A lone glutamate stands among the mostly nonpolar residues of a helix at this binding site, alongside a short hydrophobic strand and a loop bearing histidines and phenylalanines. The target is a Bacillus protein of the 3-hydroxyacyl-ACP dehydratase FabZ family, and the binder is a nanobody. All structures and outcomes here are predicted rather than measured, so real binding may differ.

Target sequence: MTYHIEAVLPHRHPFLFITEVKKTVDSIKVEGAYQINHDNMYVININGEKQFPSVLVVESLAQLSAFAEESHDNADSQELVFLTGLQDMQFLKPIYAGDLVELKVEIIRRRRGLTLIEGTASVNGDIVVKGHIKTKSS

Starting nanobody: QVQLQESGGGLVQAGGSLRLSCAASGYTISGFAMGWYRQAPGKEREFVAAIAPNGNTSYADSVKGRFTISRDNAKNTVYLQMNSLKPEDTAVYYCAAFRLLLSLLSYWGQGTQVTVSS

Folding the sequences together gives this model.
């Protein structure tokens, strides 16, 4: 199945935090990427270093998880999806302007609109964010 | 349920100015990322301007220096000040809202027409 991201997600630049969906497996595992451009509106200068707030990678992982659904054909879906919690979320290394963030999500549990997602993000092979995201759909 | 209502569109001569408003109801916009987008006939909807909850802004290259996005949280309203308008700015302008890190939802207004005559 070929994914046009804007056909699945209602988010648009600059509030879309994935640039590519690389691979989906059995509506459970999704791999993708987020390219952080040097002019990204969220990049801040810390002691001469242009950093991207790593907490926003949680948004990247949540957006990517939408591609683990059995139907991805309607960005106008009225199913409400809320991020209800984070579990053991670790922010391990800084992320910089220009980084290509490799994203992986796996659906661990789905029950009655409750979903537990395991997520990791890596830059140059190093894990920069990992943990679990809890979502609820209505 | 958030509802967004655009206003302030209309017909204006090239070089003129308009101020678009996007009033939100049903929820406060202070935690939302807000944006303006436009769609000309026969074209895809394109990004115009955005403002994050922290106040950071971003603009499409085609409007930088001419357009300014701002928000007034007390009035629950987002504005787009459009100066030095060109015929190429003719489009339906849409307001959108996104609640980052809380939901995967987006909210869109119905649009307001801006027509710039030469």
């Amino acid at each position: 199945m070929t994914y046009h991201i804007e056909a699945v997600l209602p988010h648009r630049h600059p509030f879309l935090f994935i640039t590519e969906v690389k691979k989906t497996v059995d509506s459970i595992k999704v791999e993708g990427a987020y390219q952080i451009n040097h002019d990204n509106m969220y990049v801040i200068n810390i002691n001469g270093e242009k950093q991207f707030p790593s907490v926003l990678v949680v948004e990247s992982l949540a957006q990517l998880s939408a591609f683990a659904e059995e139907s991805h054909d309607n960005a106008d879906s009225q199913e409400l999806v809320f991020l209800t919690g984070l579990q053991d979320m670790q922010f391990l290394k800084p992320i910089y302007a220009g980084d290509l963030v490799e994203l992986k999500v796996e659906i661990i549990r789905r029950r009655r609109g409750l979903t537990l997602i395991e997520g990791t993000a890596s830059v140059n092979g190093d894990i920069v964010v990992k943990g679990h995201i809890k979502t609820k759909s209505s | 349920q958030v509802q967004l209502q655009e206003s302030g569109g209309g017909l204006v001569q090239a070089g003129g100015s308009l101020r678009l408003s996007c009033a939100a109801s049903g929820y406060t916009i202070s935690g939302f990322a807000m944006g303006w987008y436009r769609q000309a006939p026969g074209k895809e909807r394109e990004f115009v301007a955005a403002i994050a909850p922290n106040g950071n802004t971003s603009y499409a290259d085609s409007v930088k220096g001419r357009f300014t996005i701002s928000r007034d949280n007390a009035k629950n309203t987002v504005y787009l000040q459009m100066n030095s308008l060109k015929p190429e700015d003719t489009a339906v302008y849409y307001c959108a809202a996104f609640r980052l890190l809380l939901s995967l939802l987006s909210y869109w207004g119905q649009g307001t027409q801006v027509t710039v005559s030469s």

Numbering runs sequentially along each chain, and all substitutions are in the binder. Its CDR3 lies against the target's helix and strand, while CDR1, CDR2 and the framework meet target loops. The starting nanobody is the first working design.

The first variant combines A52->N in CDR2, where alanine grazes target M41 and Y42, with L105->T in CDR3, where leucine rests on target L80 and F82. The prediction is essentially unchanged, and neither is kept. N52 reaches M41, while T105 gives up F82 but hydrogen-bonds to the target's V81 backbone, so the changes may offset each other.

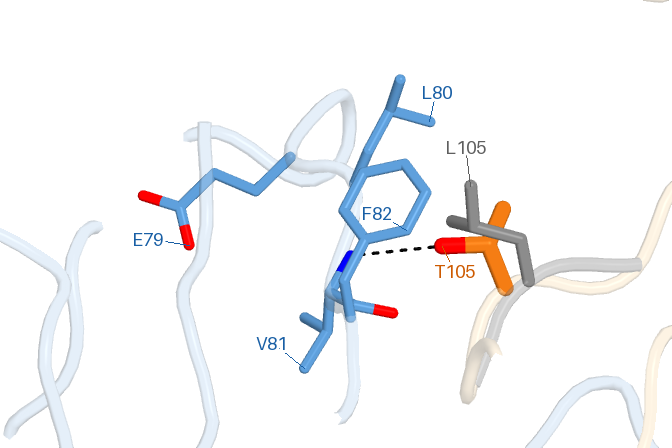
L105->T near target L80, V81 and F82, with the old side chain gray, the new one orange and target residues blue. The close-ups each come from a single predicted structure, whose polar contacts are dashed; only those that persist from model to model count as bonds in the text.

L104->F and S106->N both alter CDR3. L104 nestles among target H11, A62, Q63 and V81 and shares a backbone hydrogen bond with V81, while S106 touches target P10. The pair is predicted to destabilize the complex and is dropped. No reliable binding geometry emerges; either larger side chain could crowd its surroundings.

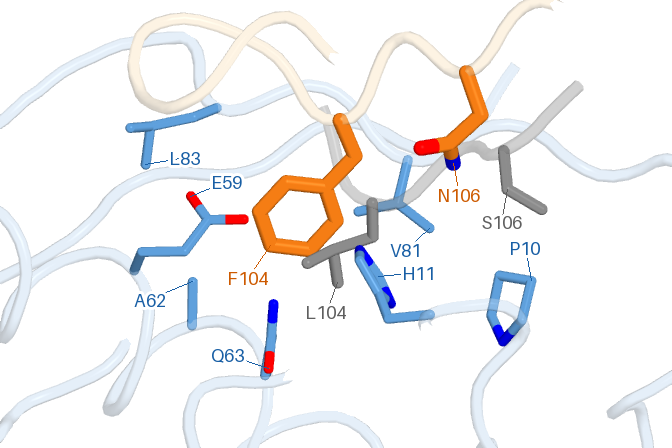
L104->F and S106->N with target P10, H11, A62, Q63 and V81.

F98->Y and S103->Y place tyrosines in CDR3, where F98 contacts target H11 and F15 and S103 meets target F82. This variant comes out behind in the prediction and is set aside. Its placement is uncertain, although an added hydroxyl at 98 or a ring at 103 may be hard to accommodate.

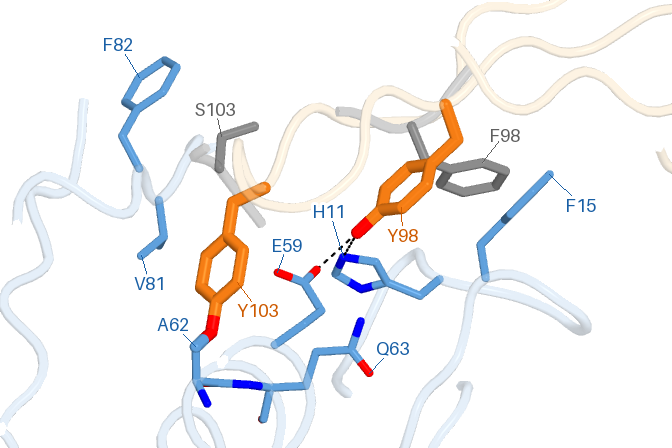
F98->Y and S103->Y with target H11, F15, V81 and F82.

N56->G removes a CDR2 hydrogen bond to the backbone of target M41, and F98->H changes the ring against target H11 and F15. The result is a predicted loss, so both are discarded. The binder has no dependable placement, perhaps because histidine suits this patch less well, though the glycine may contribute.

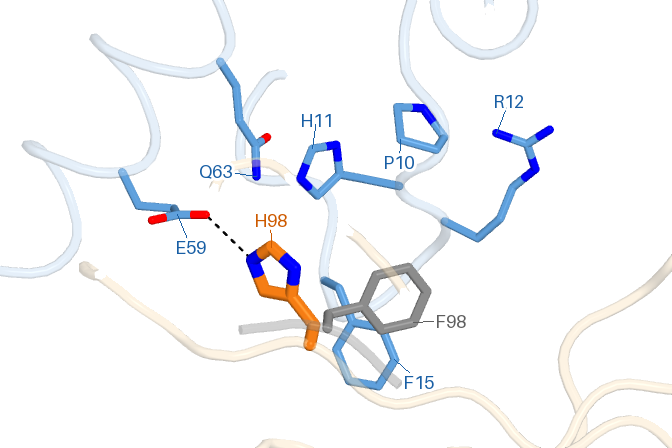
F98->H with target H11, R12 and F15.

A52->N, near target M41 and Y42, is next paired with L104->G, which removes the side chain between target A62 and V81. The modelled interface deteriorates sharply, and the variant is not retained. No trustworthy complex forms. Since N52 was tolerated earlier, the likelier cause is the empty space and flexibility that glycine introduces.

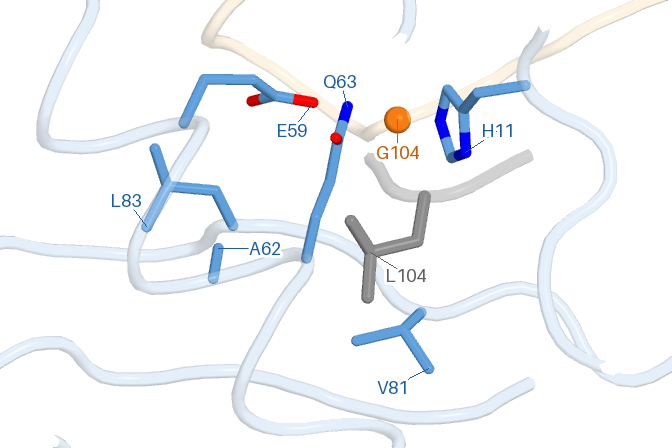
L104->G with target H11, A62, Q63 and V81.

N56->P alone replaces the asparagine bonded to the backbone of target M41. It is computed to be about neutral, and the working design stands. Proline only brushes M41, suggesting that the hydrogen bond is dispensable.

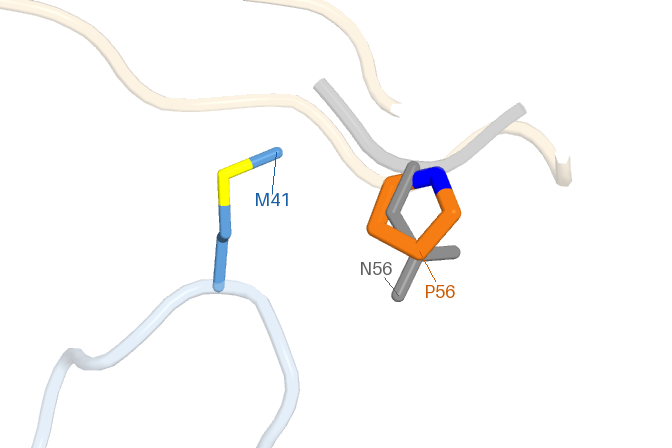
N56->P beside target M41.

F98->H, facing target H11 and F15, now accompanies L104->W, in the pocket lined by target A62, Q63 and V81. The combination is computed to be unfavorable and is abandoned. With no credible arrangement to inspect, the cause is unresolved: tryptophan may be too large, and H98 has already appeared in an unfavorable pair.

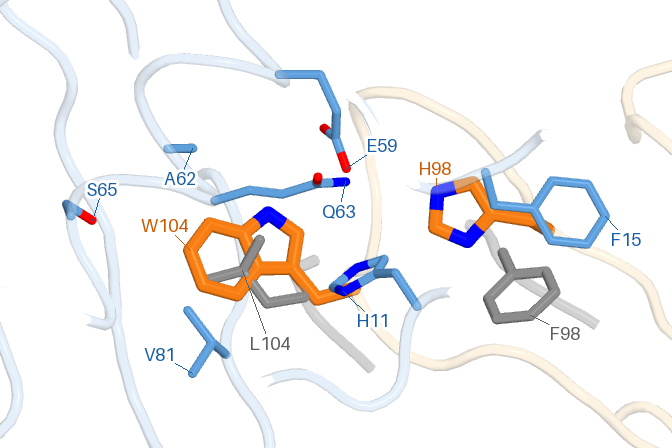
L104->W and F98->H with target H11, F15, A62, Q63 and V81.

N56->P, which gives up the bond to target M41, is combined with L105->F, at the leucine on target L80 and F82. Together they are predicted to stabilize the complex, and both enter the working design. F105 spans target L80, V81 and F82, and binder L104 gains target L83. Because P56 alone was neutral, the gain probably comes from the ring covering more of the hydrophobic strand.

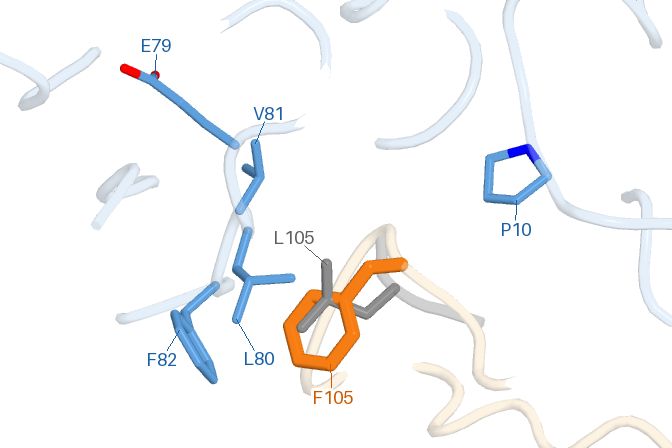
L105->F with target L80, V81 and F82.

L100->N and L101->T change adjacent CDR3 leucines. L100 contacts target F15, F17 and E59; L101 contacts target L56, V58 and E59, with a hydrogen bond from its backbone to E59. A large predicted loss follows, and the leucines stay. The complex cannot be modelled with confidence, plausibly because these polar replacements cover a largely nonpolar surface poorly.

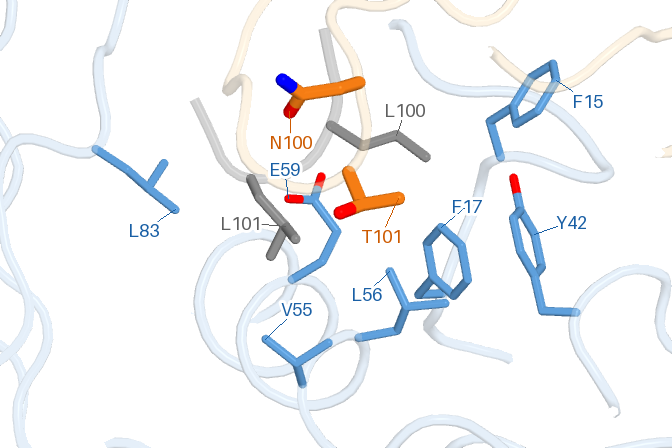
L100->N and L101->T, overlaid on the earlier design's pose, with target F15, F17, L56 and E59.

S58->A alters a CDR2 contact with target M41, while L104->E puts a charge where leucine meets target H11, A62, Q63, V81 and L83. The variant falls far behind in the prediction and is rejected. Its position on the target is unresolved. Burying a carboxylate near target E59 is a likely cost, although A58 is not tested separately.

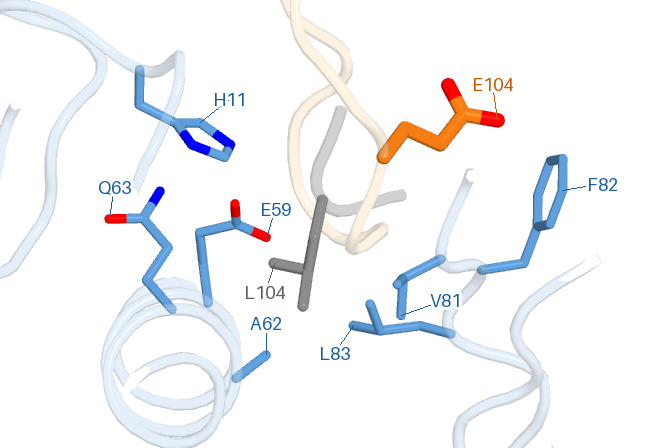
L104->E, overlaid on the earlier design's pose, with target E59, A62, Q63, V81 and L83.

S103->F enlarges a serine that, in the working design, lightly touches target H11, E59 and V81 through L83. The modelled interface deteriorates, so serine remains. F103 lies against F82 and binder L100 gains target Y42, but binder L104 loses target H11 and Q63. The ring may shift the loop away from its best fit.

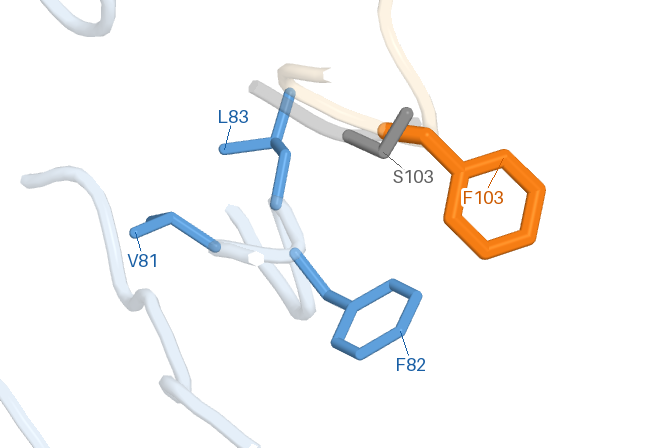
S103->F with target V81, F82 and L83.

L102->W changes a CDR3 residue whose backbone bonds to target L83, and F105->V shrinks the side chain across target L80, V81 and F82. This pairing is predicted to be destabilizing and is not adopted. W102 preserves the bond, but V105 reaches only F82, while binder L100 loses target E59 and binder L104 loses L83. Thinner coverage of the strand may be responsible, though tryptophan could share the cost.

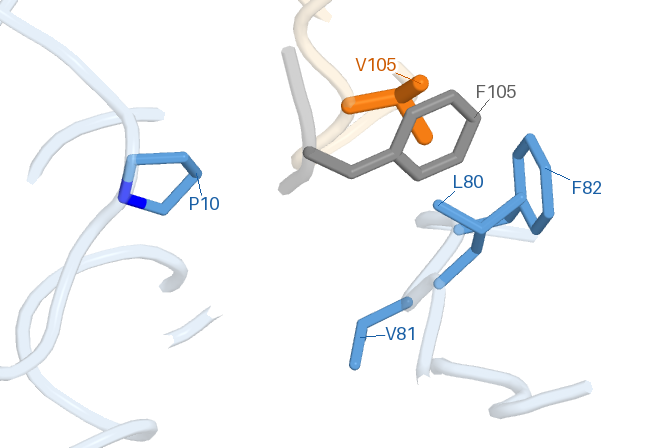
F105->V with target L80, V81 and F82.

L102->A and S106->G trim the residues that bond to the backbone of target L83 and touch target P10, respectively. The modelled interface improves markedly, and both are carried forward. A102 keeps its bond, G106 scarcely meets P10, and binder F98 gains P10 as binder L104 loses target H11. Smaller residues may let CDR3 settle more comfortably, but these contacts do not explain the size of the gain.

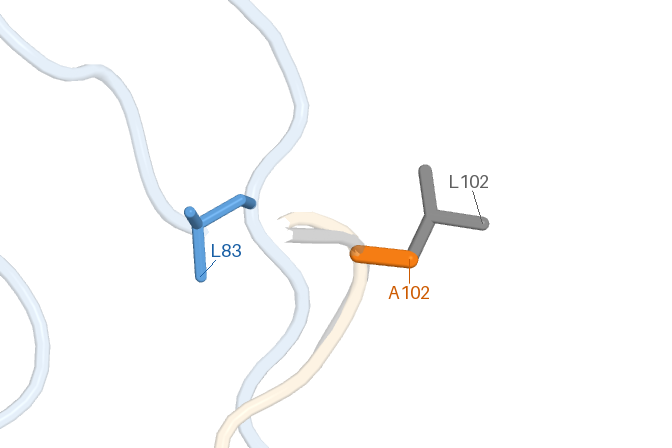
L102->A beside target L83.

L100->I reshapes the side chain against target F15, F17 and E59. The prediction hardly moves, and leucine is retained. Isoleucine keeps F17 and E59 but loses F15, so this position appears to tolerate some variation in hydrophobic shape.

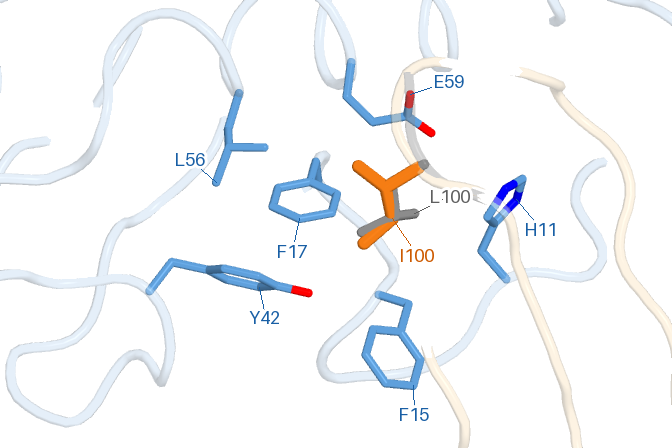
L100->I with target F15, F17 and E59.

A102->L restores leucine at the backbone link to target L83, while F105->R replaces the ring on target L80, V81 and F82. The variant comes out level in the prediction and is not taken up. L102 keeps the link; R105 contacts target L80 and Q78 and hydrogen-bonds to the Q78 backbone, and binder S103 bonds to the V81 backbone. These bonds may compensate for lost packing, including that of binder L104 on L83. The tolerance of L102 also hints that G106 mattered more in the earlier gain.

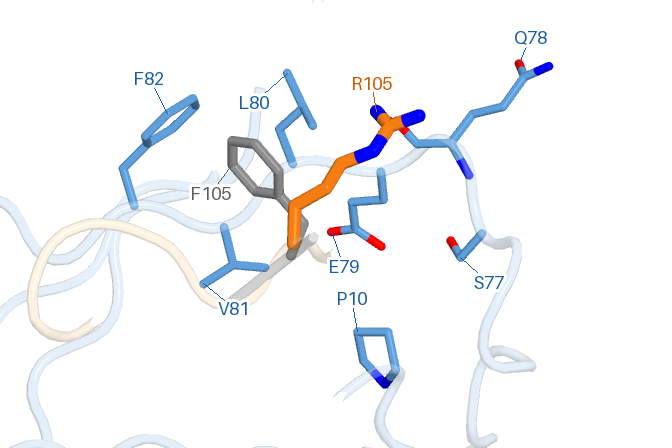
F105->R with target Q78, L80, V81 and F82.

A52->D replaces the CDR2 alanine that skims target M41 and Y42. It is computed to be favorable and joins the working design. D52 both touches Y42 and hydrogen-bonds to it, probably turning a marginal contact into a specific polar anchor.

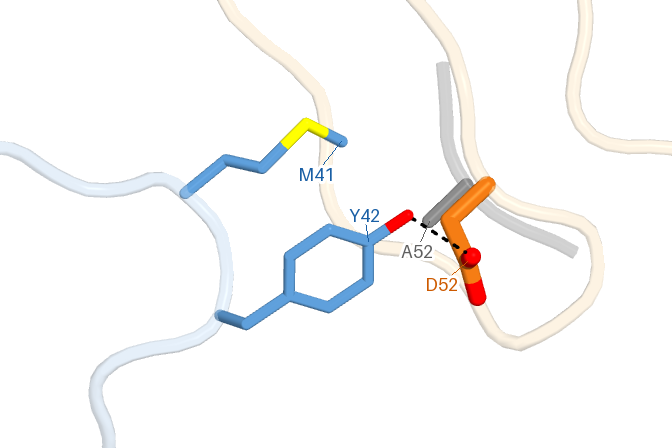
A52->D with target M41 and Y42.

The best design overall carries A52->D, N56->P, L102->A, L105->F and S106->G. It comes out far ahead of the start in the prediction, with a confidently modelled interface.

Final nanobody: QVQLQESGGGLVQAGGSLRLSCAASGYTISGFAMGWYRQAPGKEREFVAAIDPNGPTSYADSVKGRFTISRDNAKNTVYLQMNSLKPEDTAVYYCAAFRLLASLFGYWGQGTQVTVSS

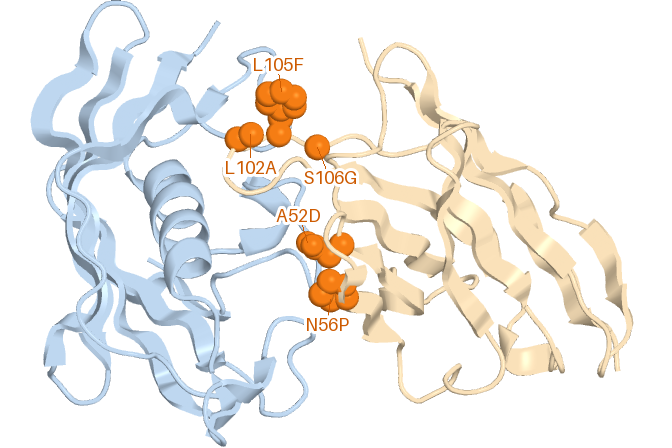
The final complex, with the target pale blue, the binder pale orange and side chains that differ from the start as orange spheres.

For this target, the predictions favor a hydrophobic CDR3 held by backbone hydrogen bonds to target E59, V81 and L83. Its core is phenylalanine at binder position 98, leucine or isoleucine at 100, and leucines at 101 and 104, covering the target's F15 region, helix and strand. Phenylalanine at 105 suits target L80 through F82, although arginine may serve through different contacts. Small residues are favored at 103 and, as a pair, at 102 and 106, and aspartate at 52 provides a partner for target Y42. Binder A33, Y37, F47, A50 and W108, never varied, cover the target loop from P10 to F15.

The predictions disfavor a large ring at binder position 103. They also argue against polar replacements at 98, 100 and 101, and against glycine, glutamate or aromatics at 104, although that evidence comes entirely from paired substitutions.